# An antibody Fv at the surface of an Lsr2 domain protein

The target was an Lsr2 DNA-binding domain-containing protein from Actinomadura, or possibly one domain of it.

Target sequence: MITMSDVYERDEWETDLSYARRIAHVEYGRRLRAWAKEKGLSVNERGRIPSAVMAMYGEATGDDLTTMLARIDREHGQPGAD

Starting antibody Fv: VH: QVQLVQSGAEVKKPGSSVKVSCKASGYTDTYYDISWVRQAPGQGLEWMGRIITIDGATNYAQKFQGRVTITADKSTSTAYMELSSLRSEDTAVYYCARWTLFTVNADDPNYWGQGTTVTVSS VL: QSVLTQPPSASGTPGQRVTISCSGSSSNIGDGSINWYQQLPGTAPKLLIYDNNKRPRGVPDRFSGSKSGTSASLAISGLQSEDEADYYCAAEDFSTGDDVFGGGIKLTVL

Here is the predicted structure of the unmutated complex.
Amino acid sequence: MITMSDVYERDEWETDLSYARRIAHVEYGRRLRAWAKEKGLSVNERGRIPSAVMAMYGEATGDDLTTMLARIDREHGQPGAD
Amino acid sequence: QVQLVQSGAEVKKPGSSVKVSCKASGYTDTYYDISWVRQAPGQGLEWMGRIITIDGATNYAQKFQGRVTITADKSTSTAYMELSSLRSEDTAVYYCARWTLFTVNADDPNYWGQGTTVTVSS
Amino acid sequence: QSVLTQPPSASGTPGQRVTISCSGSSSNIGDGSINWYQQLPGTAPKLLIYDNNKRPRGVPDRFSGSKSGTSASLAISGLQSEDEADYYCAAEDFSTGDDVFGGGIKLTVL
């Protein structure tokens, strides 16, 4: 099993963009699951997060993975945007 | 476009083990799980287990607990399923299936390998 | 015996609307999300519906999914001959963490 510190280590083959996107997913999943636990909602400890649960989380908190990924893509996909 | 390519067909004797590989190509994201699902001749789909590649966590169906081991090698984008103590009823097509962990992006969230036929006969 | 219950077969004629049912329990369909797979003869399964009612790219909108309580339905409108296949419902079971499948339903287009 990979530890939390190992999850944050950049893989040799990752670009700046792919690493940033992966970390965004890891951090989003952790925030969402903590929120769901607090609300008594059933979400698996790991794995897939259904779009309906993500929508509930986004509406309740304003934390929106799609918006965050779009910003990351613009920042790493633009000349000189890093 | 993501493809999952599985290793070739296997013919095995009872009591032996089989290890099937599932190599992903065309990946642009690093977050997914890999499930293994089998289908005996003329039968339905049967989930065996999964690995979450971000943290290496596994979950195995109780029927296969103790006989199945699912692993992944992130450096080669390859997942493996090993089934031990084979019996004739393990004769099946074995599929790997990938799910994107978060289904909000435009990519297709789920892909299947072509299947690997494992025949267990004496 | 499959964890999710589906009728073993269904049939329809071209142009018809058919509905395929799937029954489960609170720990799978009730609490979770249902997915639907199509399996054409001799091929790997293909995702038709995820998260109860979402279609992946390339799946026509004549395929639709719904869920009520511990039951789910896949509807196919404008039935076509190429829709003849086996259809599986699937869900995550939150009591075990497993994915669970229905037994599959053979749809015949007459």

## The site

Binder residues carry the prefix H: (heavy chain) or L: (light chain) and are numbered sequentially along each chain. Unprefixed residues belong to the target. All structures and effects came from computation, and none was measured experimentally.

The site combined a loop, spanning Ser42 to Pro50, with neighbouring helices. In the starting model, Arg46 formed a salt bridge with H:Asp55, while Arg48 paired with H:Asp33 and L:Asp99 and lay against H:Trp99. H:Phe102 rested among His25, Tyr28, Gly29, Ile49, Met54 and Leu65. Just beyond the loop, Ser51 was hydrogen-bonded to L:Asp51.

Each mutant was built on the best design so far, the incumbent, and compared with it. Substitutions were carried forward only when a mutant became the new incumbent.

## The Ser51 edge and the arginine loop

According to the prediction, changing L:aspartate 51 to glutamine made the binder no better or worse at holding the target. This CDR-L2 residue lost its packing against Pro50 and its hydrogen bonds to Ser51, and the pose shifted. New contacts, including a hydrogen bond from H:Thr30 to Glu14, may have offset the losses.

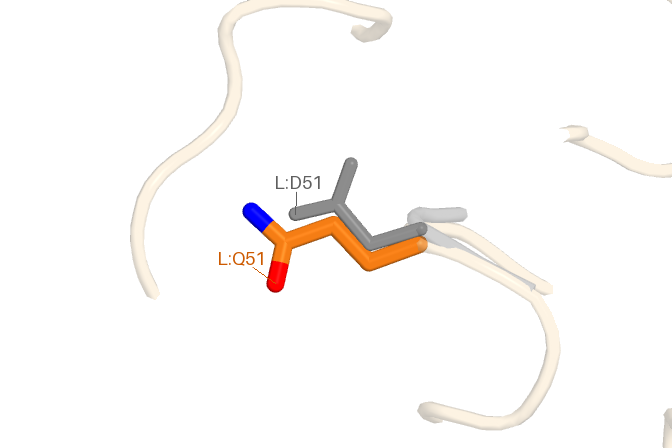
L:aspartate 51 to glutamine, with the old side chain gray and the new one orange; target residues, blue in other close-ups, are too distant to be drawn. In every panel, a dashed line is a polar contact in that particular model; the discussion ignores those that don't recur across predictions.

From what the model said, H:alanine 57 to aspartate with L:glutamate 92 to tryptophan likely enhanced binding. In CDR-H2, the aspartate kept alanine's packing against Arg46 and added a salt bridge. In CDR-L3, the tryptophan traded a hydrogen bond to Asn44 for packing against it. Either charge pairing or the broad ring could have supplied the gain, and this mutant became the incumbent.

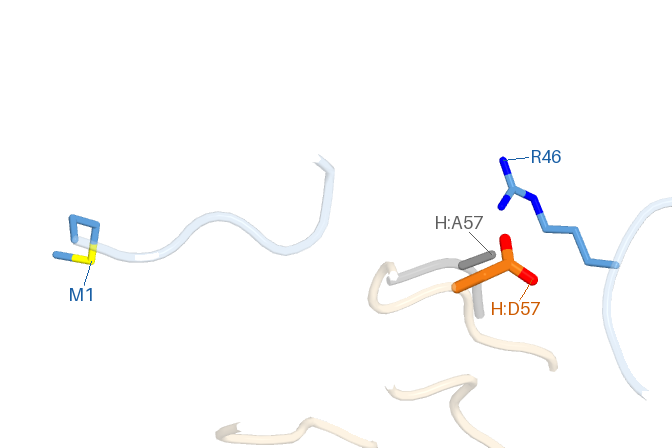
H:alanine 57 to aspartate, with target Met1 and Arg46.

Due to the substitution of H:leucine 101 to glutamine, the modelled interaction was undermined. This CDR-H3 position kept its contact with Gly47 and its backbone hydrogen bond to Ile49, but no longer lay against Arg48. Leucine probably suited the arginine's aliphatic stem better than a polar amide did.

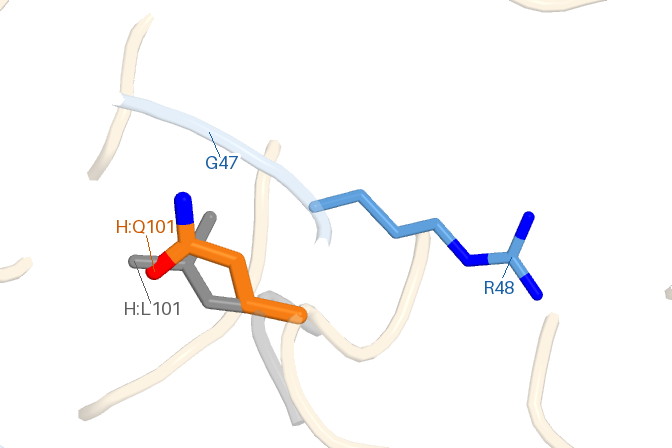
H:leucine 101 to glutamine, with target Gly47 and Arg48.

Engineered into the incumbent, H:aspartate 57 to tryptophan and H:tryptophan 99 to aspartate loosened predicted binding. H:Trp57 touched Met1 and Arg46 but gave up the salt bridge. H:Asp99 formed a salt bridge with Arg48, which lost its packing against both the old ring and H:Leu101. Already supplied with acidic partners, Arg48 may have needed cover more than further charge.

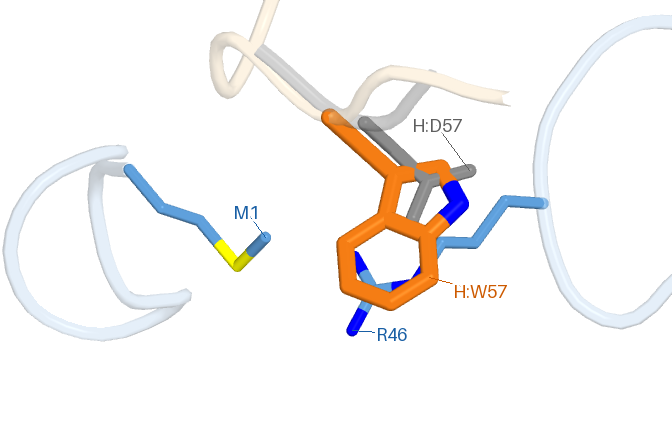
H:aspartate 57 to tryptophan, with target Met1 and Arg46.

Changing L:glycine 97 to asparagine left the binder's predicted hold on the target about the same. Neither residue made a lasting target contact from this CDR-L3 position. Packing appeared elsewhere, notably between Trp13 and the framework residues H:Lys74 and H:Ser75, without evident benefit.

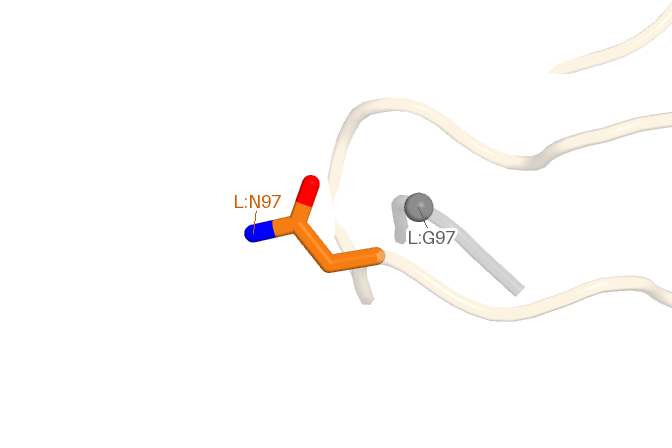
L:glycine 97 to asparagine, with no target residue near enough to be drawn.

## The light-chain loops, CDR-H1 and CDR-H2

The model indicated that L:serine 33 to phenylalanine with L:aspartate 99 to tyrosine likely diminished binding greatly. The CDR-L1 serine had only grazed Pro50, whereas the CDR-L3 aspartate had paired with Arg48. The mutant could not be placed reliably on the target, so lost charge pairing and crowding by the rings remained conjectures.

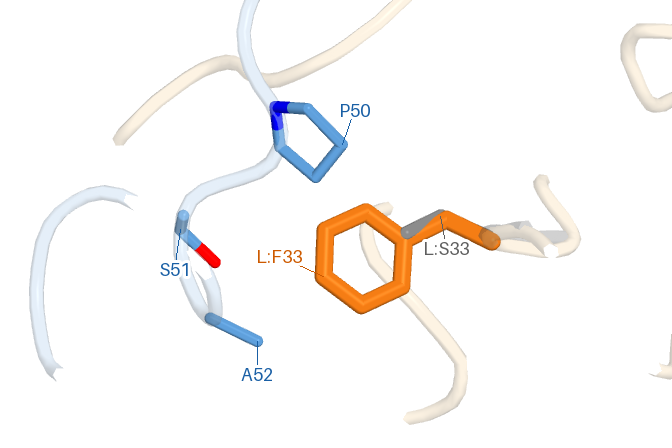
L:serine 33 to phenylalanine, laid onto the incumbent's pose, with target Pro50, Ser51 and Ala52.

With H:tyrosine 27 to leucine and H:aspartate 55 to glutamine, the computed interaction was weakened. Neither H:Tyr27 nor H:Leu27 engaged the target consistently. H:Gln55 merely brushed Ile2, Arg46 and Gly47, making the loss of the aspartate's salt bridge to Arg46 the likelier cause, although it was not tested alone.

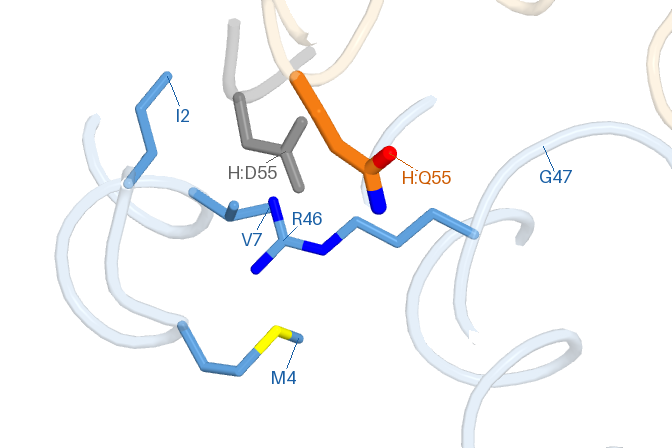
H:aspartate 55 to glutamine, with target residues including Ile2, Arg46 and Gly47.

Introduced into the incumbent, L:aspartate 51 to glutamate preserved predicted binding. The longer acid retained the hydrogen bonds to the backbone and side chain of Ser51 and leaned against Pro50, while L:Lys54 also bonded to Ser51. This edge apparently accommodated the extra length without rewarding it.

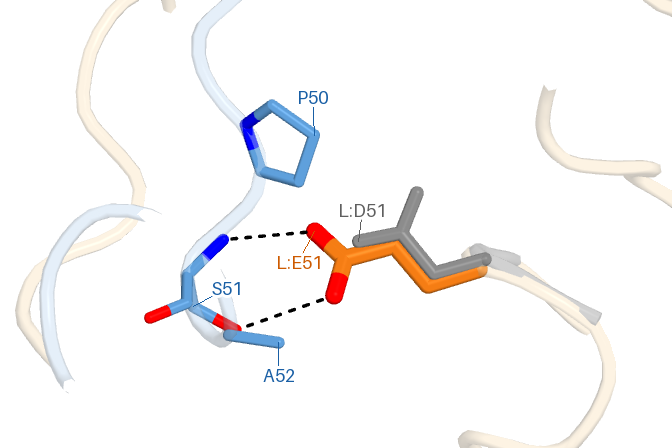
L:aspartate 51 to glutamate, with target Pro50, Ser51 and Ala52.

According to the prediction, H:isoleucine 54 to methionine with H:aspartate 55 to glutamate made the binder worse at holding the target. The methionine met Arg22 where isoleucine had met Val7, and the glutamate kept the bridge to Arg46. H:Arg50 also came near the like-charged Arg48. The longer, more flexible side chains may have fitted less well despite conserving charge.

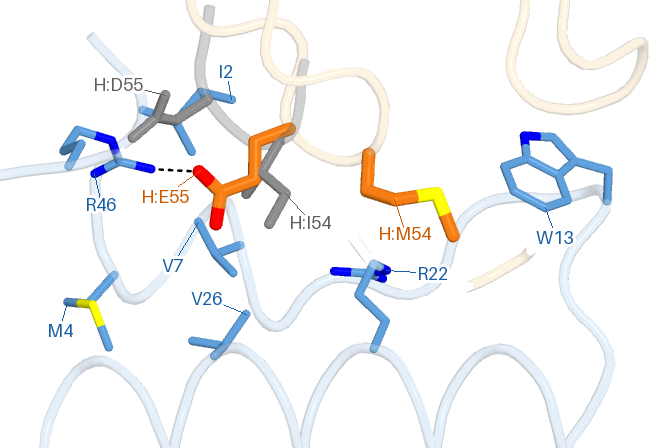
H:isoleucine 54 to methionine and H:aspartate 55 to glutamate, with target residues including Val7, Arg22 and Arg46.

By the model's account, H:aspartate 29 to tryptophan with H:isoleucine 54 to tyrosine likely reduced binding severely. The aspartate had made glancing contact with Arg21, and the isoleucine had rested on Val7. No dependable pose emerged to show whether the large rings were too bulky for these places.

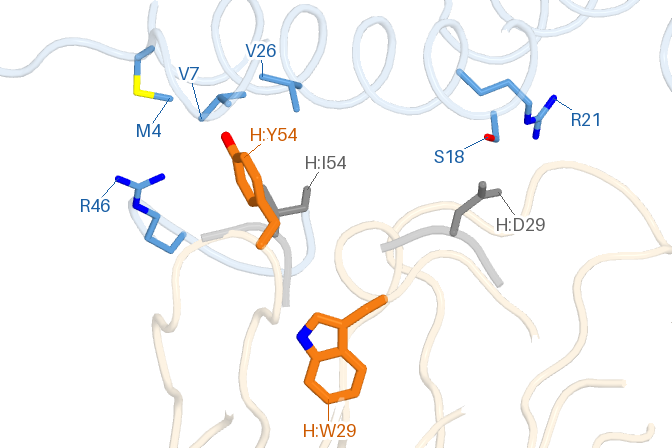
H:aspartate 29 to tryptophan and H:isoleucine 54 to tyrosine, with target residues including Val7, Arg21 and Val26.

## Arg48 and the helical face

Owing to H:tryptophan 99 to valine and L:aspartate 99 to threonine, the modelled interaction was badly undermined. Both original residues had engaged Arg48, one by packing and the other by charge. The mutant's placement was uncertain, but short, neutral side chains would plausibly have served neither role.

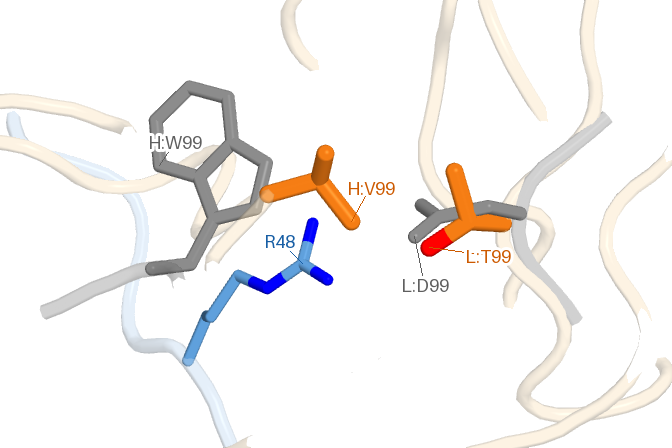
H:tryptophan 99 to valine and L:aspartate 99 to threonine, laid onto the incumbent's pose, with target Arg48.

Built into the incumbent, H:isoleucine 54 to methionine and H:leucine 101 to tyrosine loosened computed binding. H:Met54 contacted Val26 in place of Val7. H:Tyr101 still touched Gly47 but lost both the Arg48 packing and the backbone bond to Ile49. Like glutamine, tyrosine seemed to fit this loop less well than leucine, though the methionine may have shared the blame.

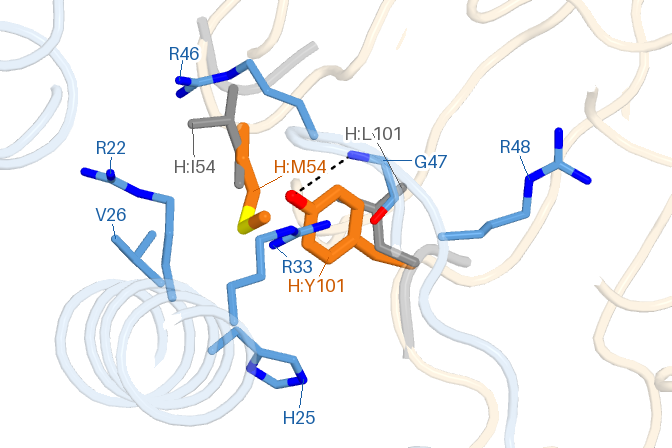
H:isoleucine 54 to methionine and H:leucine 101 to tyrosine, with target residues including Val26, Gly47 and Arg48.

Changing H:threonine 28 to arginine and H:aspartate 29 to tyrosine was predicted to make the binder far worse at holding the target. The original CDR-H1 residues had only skimmed Trp13 and Arg21, respectively, and the mutant had no trustworthy pose. Such faint contacts did not explain so large a loss, although a more positive loop near Arg21 might have contributed.

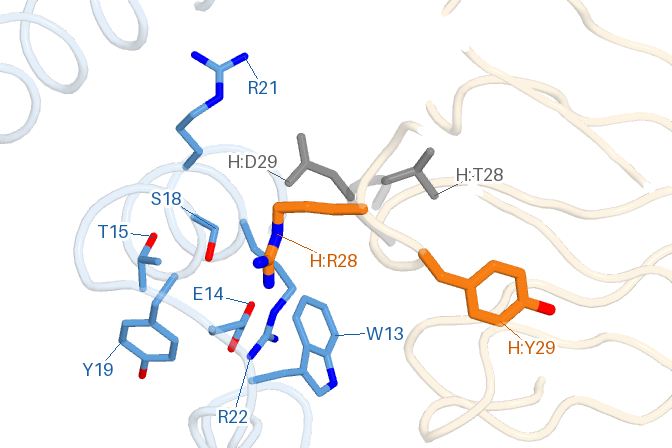
H:threonine 28 to arginine and H:aspartate 29 to tyrosine, laid onto the incumbent's pose, with target residues including Trp13, Ser18 and Arg21.

From what the model said, H:tyrosine 31 to phenylalanine with H:isoleucine 54 to valine likely diminished binding. The phenylalanine kept tyrosine's contact with His25 and added Arg22 and Val26, while the valine stayed on Val7. The contacts therefore offered no clear reason for the decline.

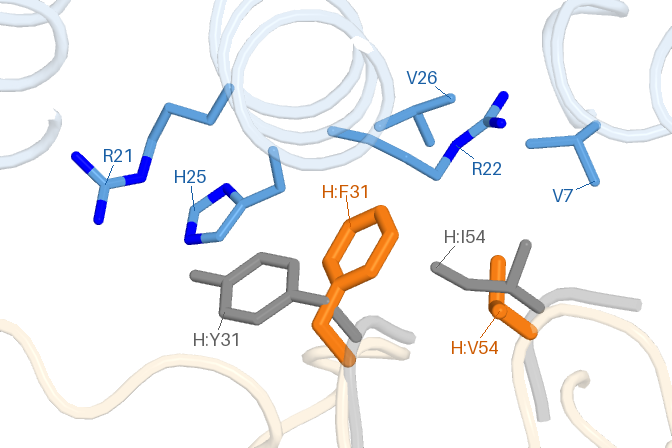
H:tyrosine 31 to phenylalanine and H:isoleucine 54 to valine, with target residues including Val7, Arg22, His25 and Val26.

Due to the substitution of H:phenylalanine 102 to serine, the predicted interaction was severely weakened. The ring had nestled among His25, Tyr28, Gly29, Ile49, Met54 and Leu65, and without it the model found no convincing pose. A small polar residue presumably could not cover this largely hydrophobic patch, which suggested that the phenylalanine was an anchor.

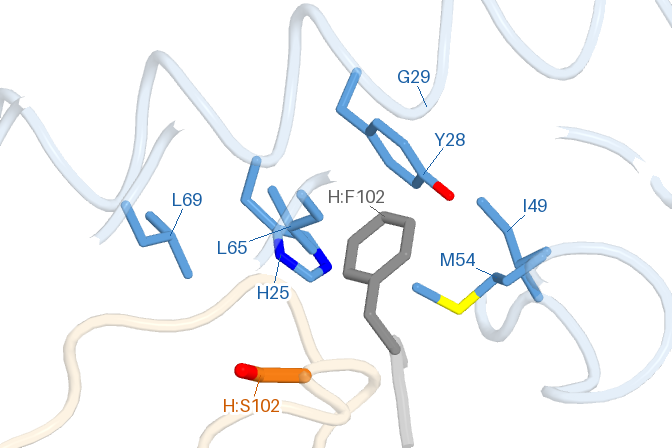
H:phenylalanine 102 to serine, with target residues including His25, Tyr28, Ile49, Met54 and Leu65.

## CDR-H3 and the flanks of the target loop

Engineered into the incumbent, H:tryptophan 99 to histidine and L:phenylalanine 94 to isoleucine tightened predicted binding. Histidine maintained the packing against Arg48 with a smaller ring. Where L:Phe94 had scarcely reached Ser42 and Asn44, L:Ile94 packed against the former and made a backbone hydrogen bond to the latter. L:Asp51 lost its bond to the Ser51 backbone. Neither substitution could be credited alone, and both passed into the new incumbent.

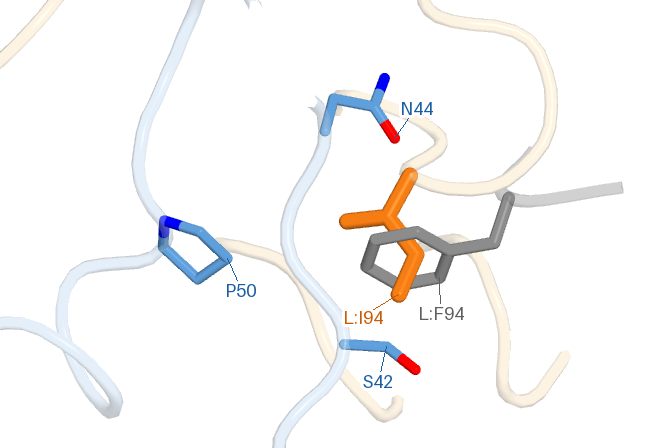
L:phenylalanine 94 to isoleucine, with target Ser42, Asn44 and Pro50.

According to the prediction, L:serine 33 to aspartate made the binder better at holding the target. Serine had only grazed Pro50 and Ser51. Aspartate packed against both and hydrogen-bonded to the backbone and side chain of Ser51, although H:Leu101 lost its backbone bond to Ile49. A carboxylate probably suited this spot because Ser51 lay at the start of a helix, where backbone amides often lack partners. This mutant became the incumbent.

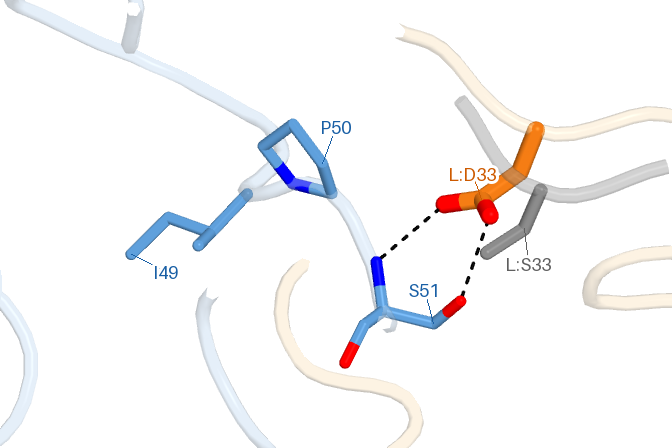
L:serine 33 to aspartate, with target Ile49, Pro50 and Ser51.

The model suggested that H:histidine 99 to alanine with H:asparagine 105 to histidine likely diminished binding. Alanine hardly reached Arg48, against which the ring had rested, and H:His105 gave up asparagine's contact with Thr66. H:Val104 also parted from Met54. Thinner packing along CDR-H3 was a plausible cause, and the incumbent stood.

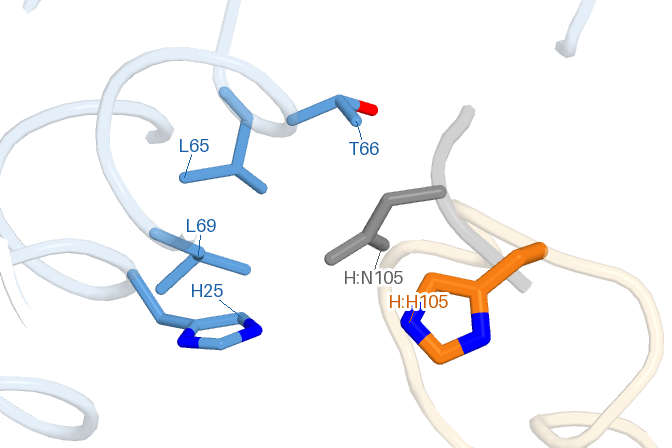
H:asparagine 105 to histidine, with target His25, Leu65, Thr66 and Leu69.

## The whole interface

The best design overall carried H:Asp57, H:His99, L:Asp33, L:Trp92 and L:Ile94. It was predicted to be far better than the starting Fv, with moderate confidence in the modelled interface.

Final sequence: VH: QVQLVQSGAEVKKPGSSVKVSCKASGYTDTYYDISWVRQAPGQGLEWMGRIITIDGDTNYAQKFQGRVTITADKSTSTAYMELSSLRSEDTAVYYCARHTLFTVNADDPNYWGQGTTVTVSS VL: QSVLTQPPSASGTPGQRVTISCSGSSSNIGDGDINWYQQLPGTAPKLLIYDNNKRPRGVPDRFSGSKSGTSASLAISGLQSEDEADYYCAAWDISTGDDVFGGGIKLTVL

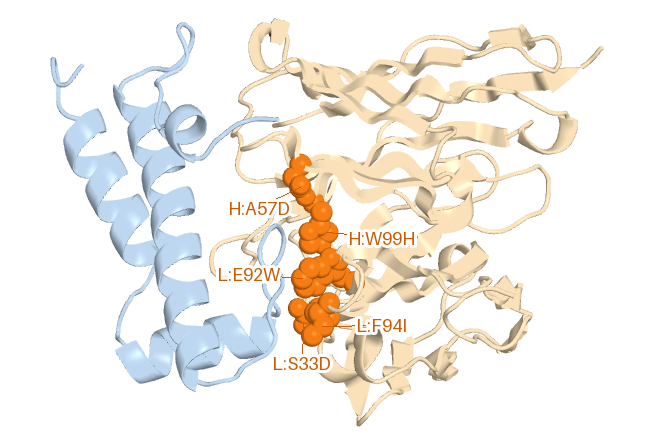
The final complex, with the target pale blue, the binder pale orange and the side chains that differ from the start as orange spheres.

The predictions favored a binder that joined a hydrophobic anchor to well-placed acids. H:Phe102 supplied the anchor against the helices. H:Asp55 and H:Asp57 paired with Arg46, and H:Asp33 and L:Asp99 with Arg48, which also appeared to prefer cover from H:Leu101 and a ring such as H:His99. L:Asp33 provided hydrogen bonds at Ser51 and was the only gain traced to a single substitution. H:Asp57, H:His99, L:Trp92 and L:Ile94 arrived in pairs, so their separate worth remained uncertain.

The predictions tolerated the changes tried at L:Asp51 and L:Gly97, but disfavored a small polar residue in place of H:Phe102 and more polar replacements for H:Leu101. On the less direct evidence of paired substitutions, they also argued against removing the arginines' acidic partners or the ring beside Arg48, replacing H:Ile54, or exchanging H:Asp29 for a large aromatic residue.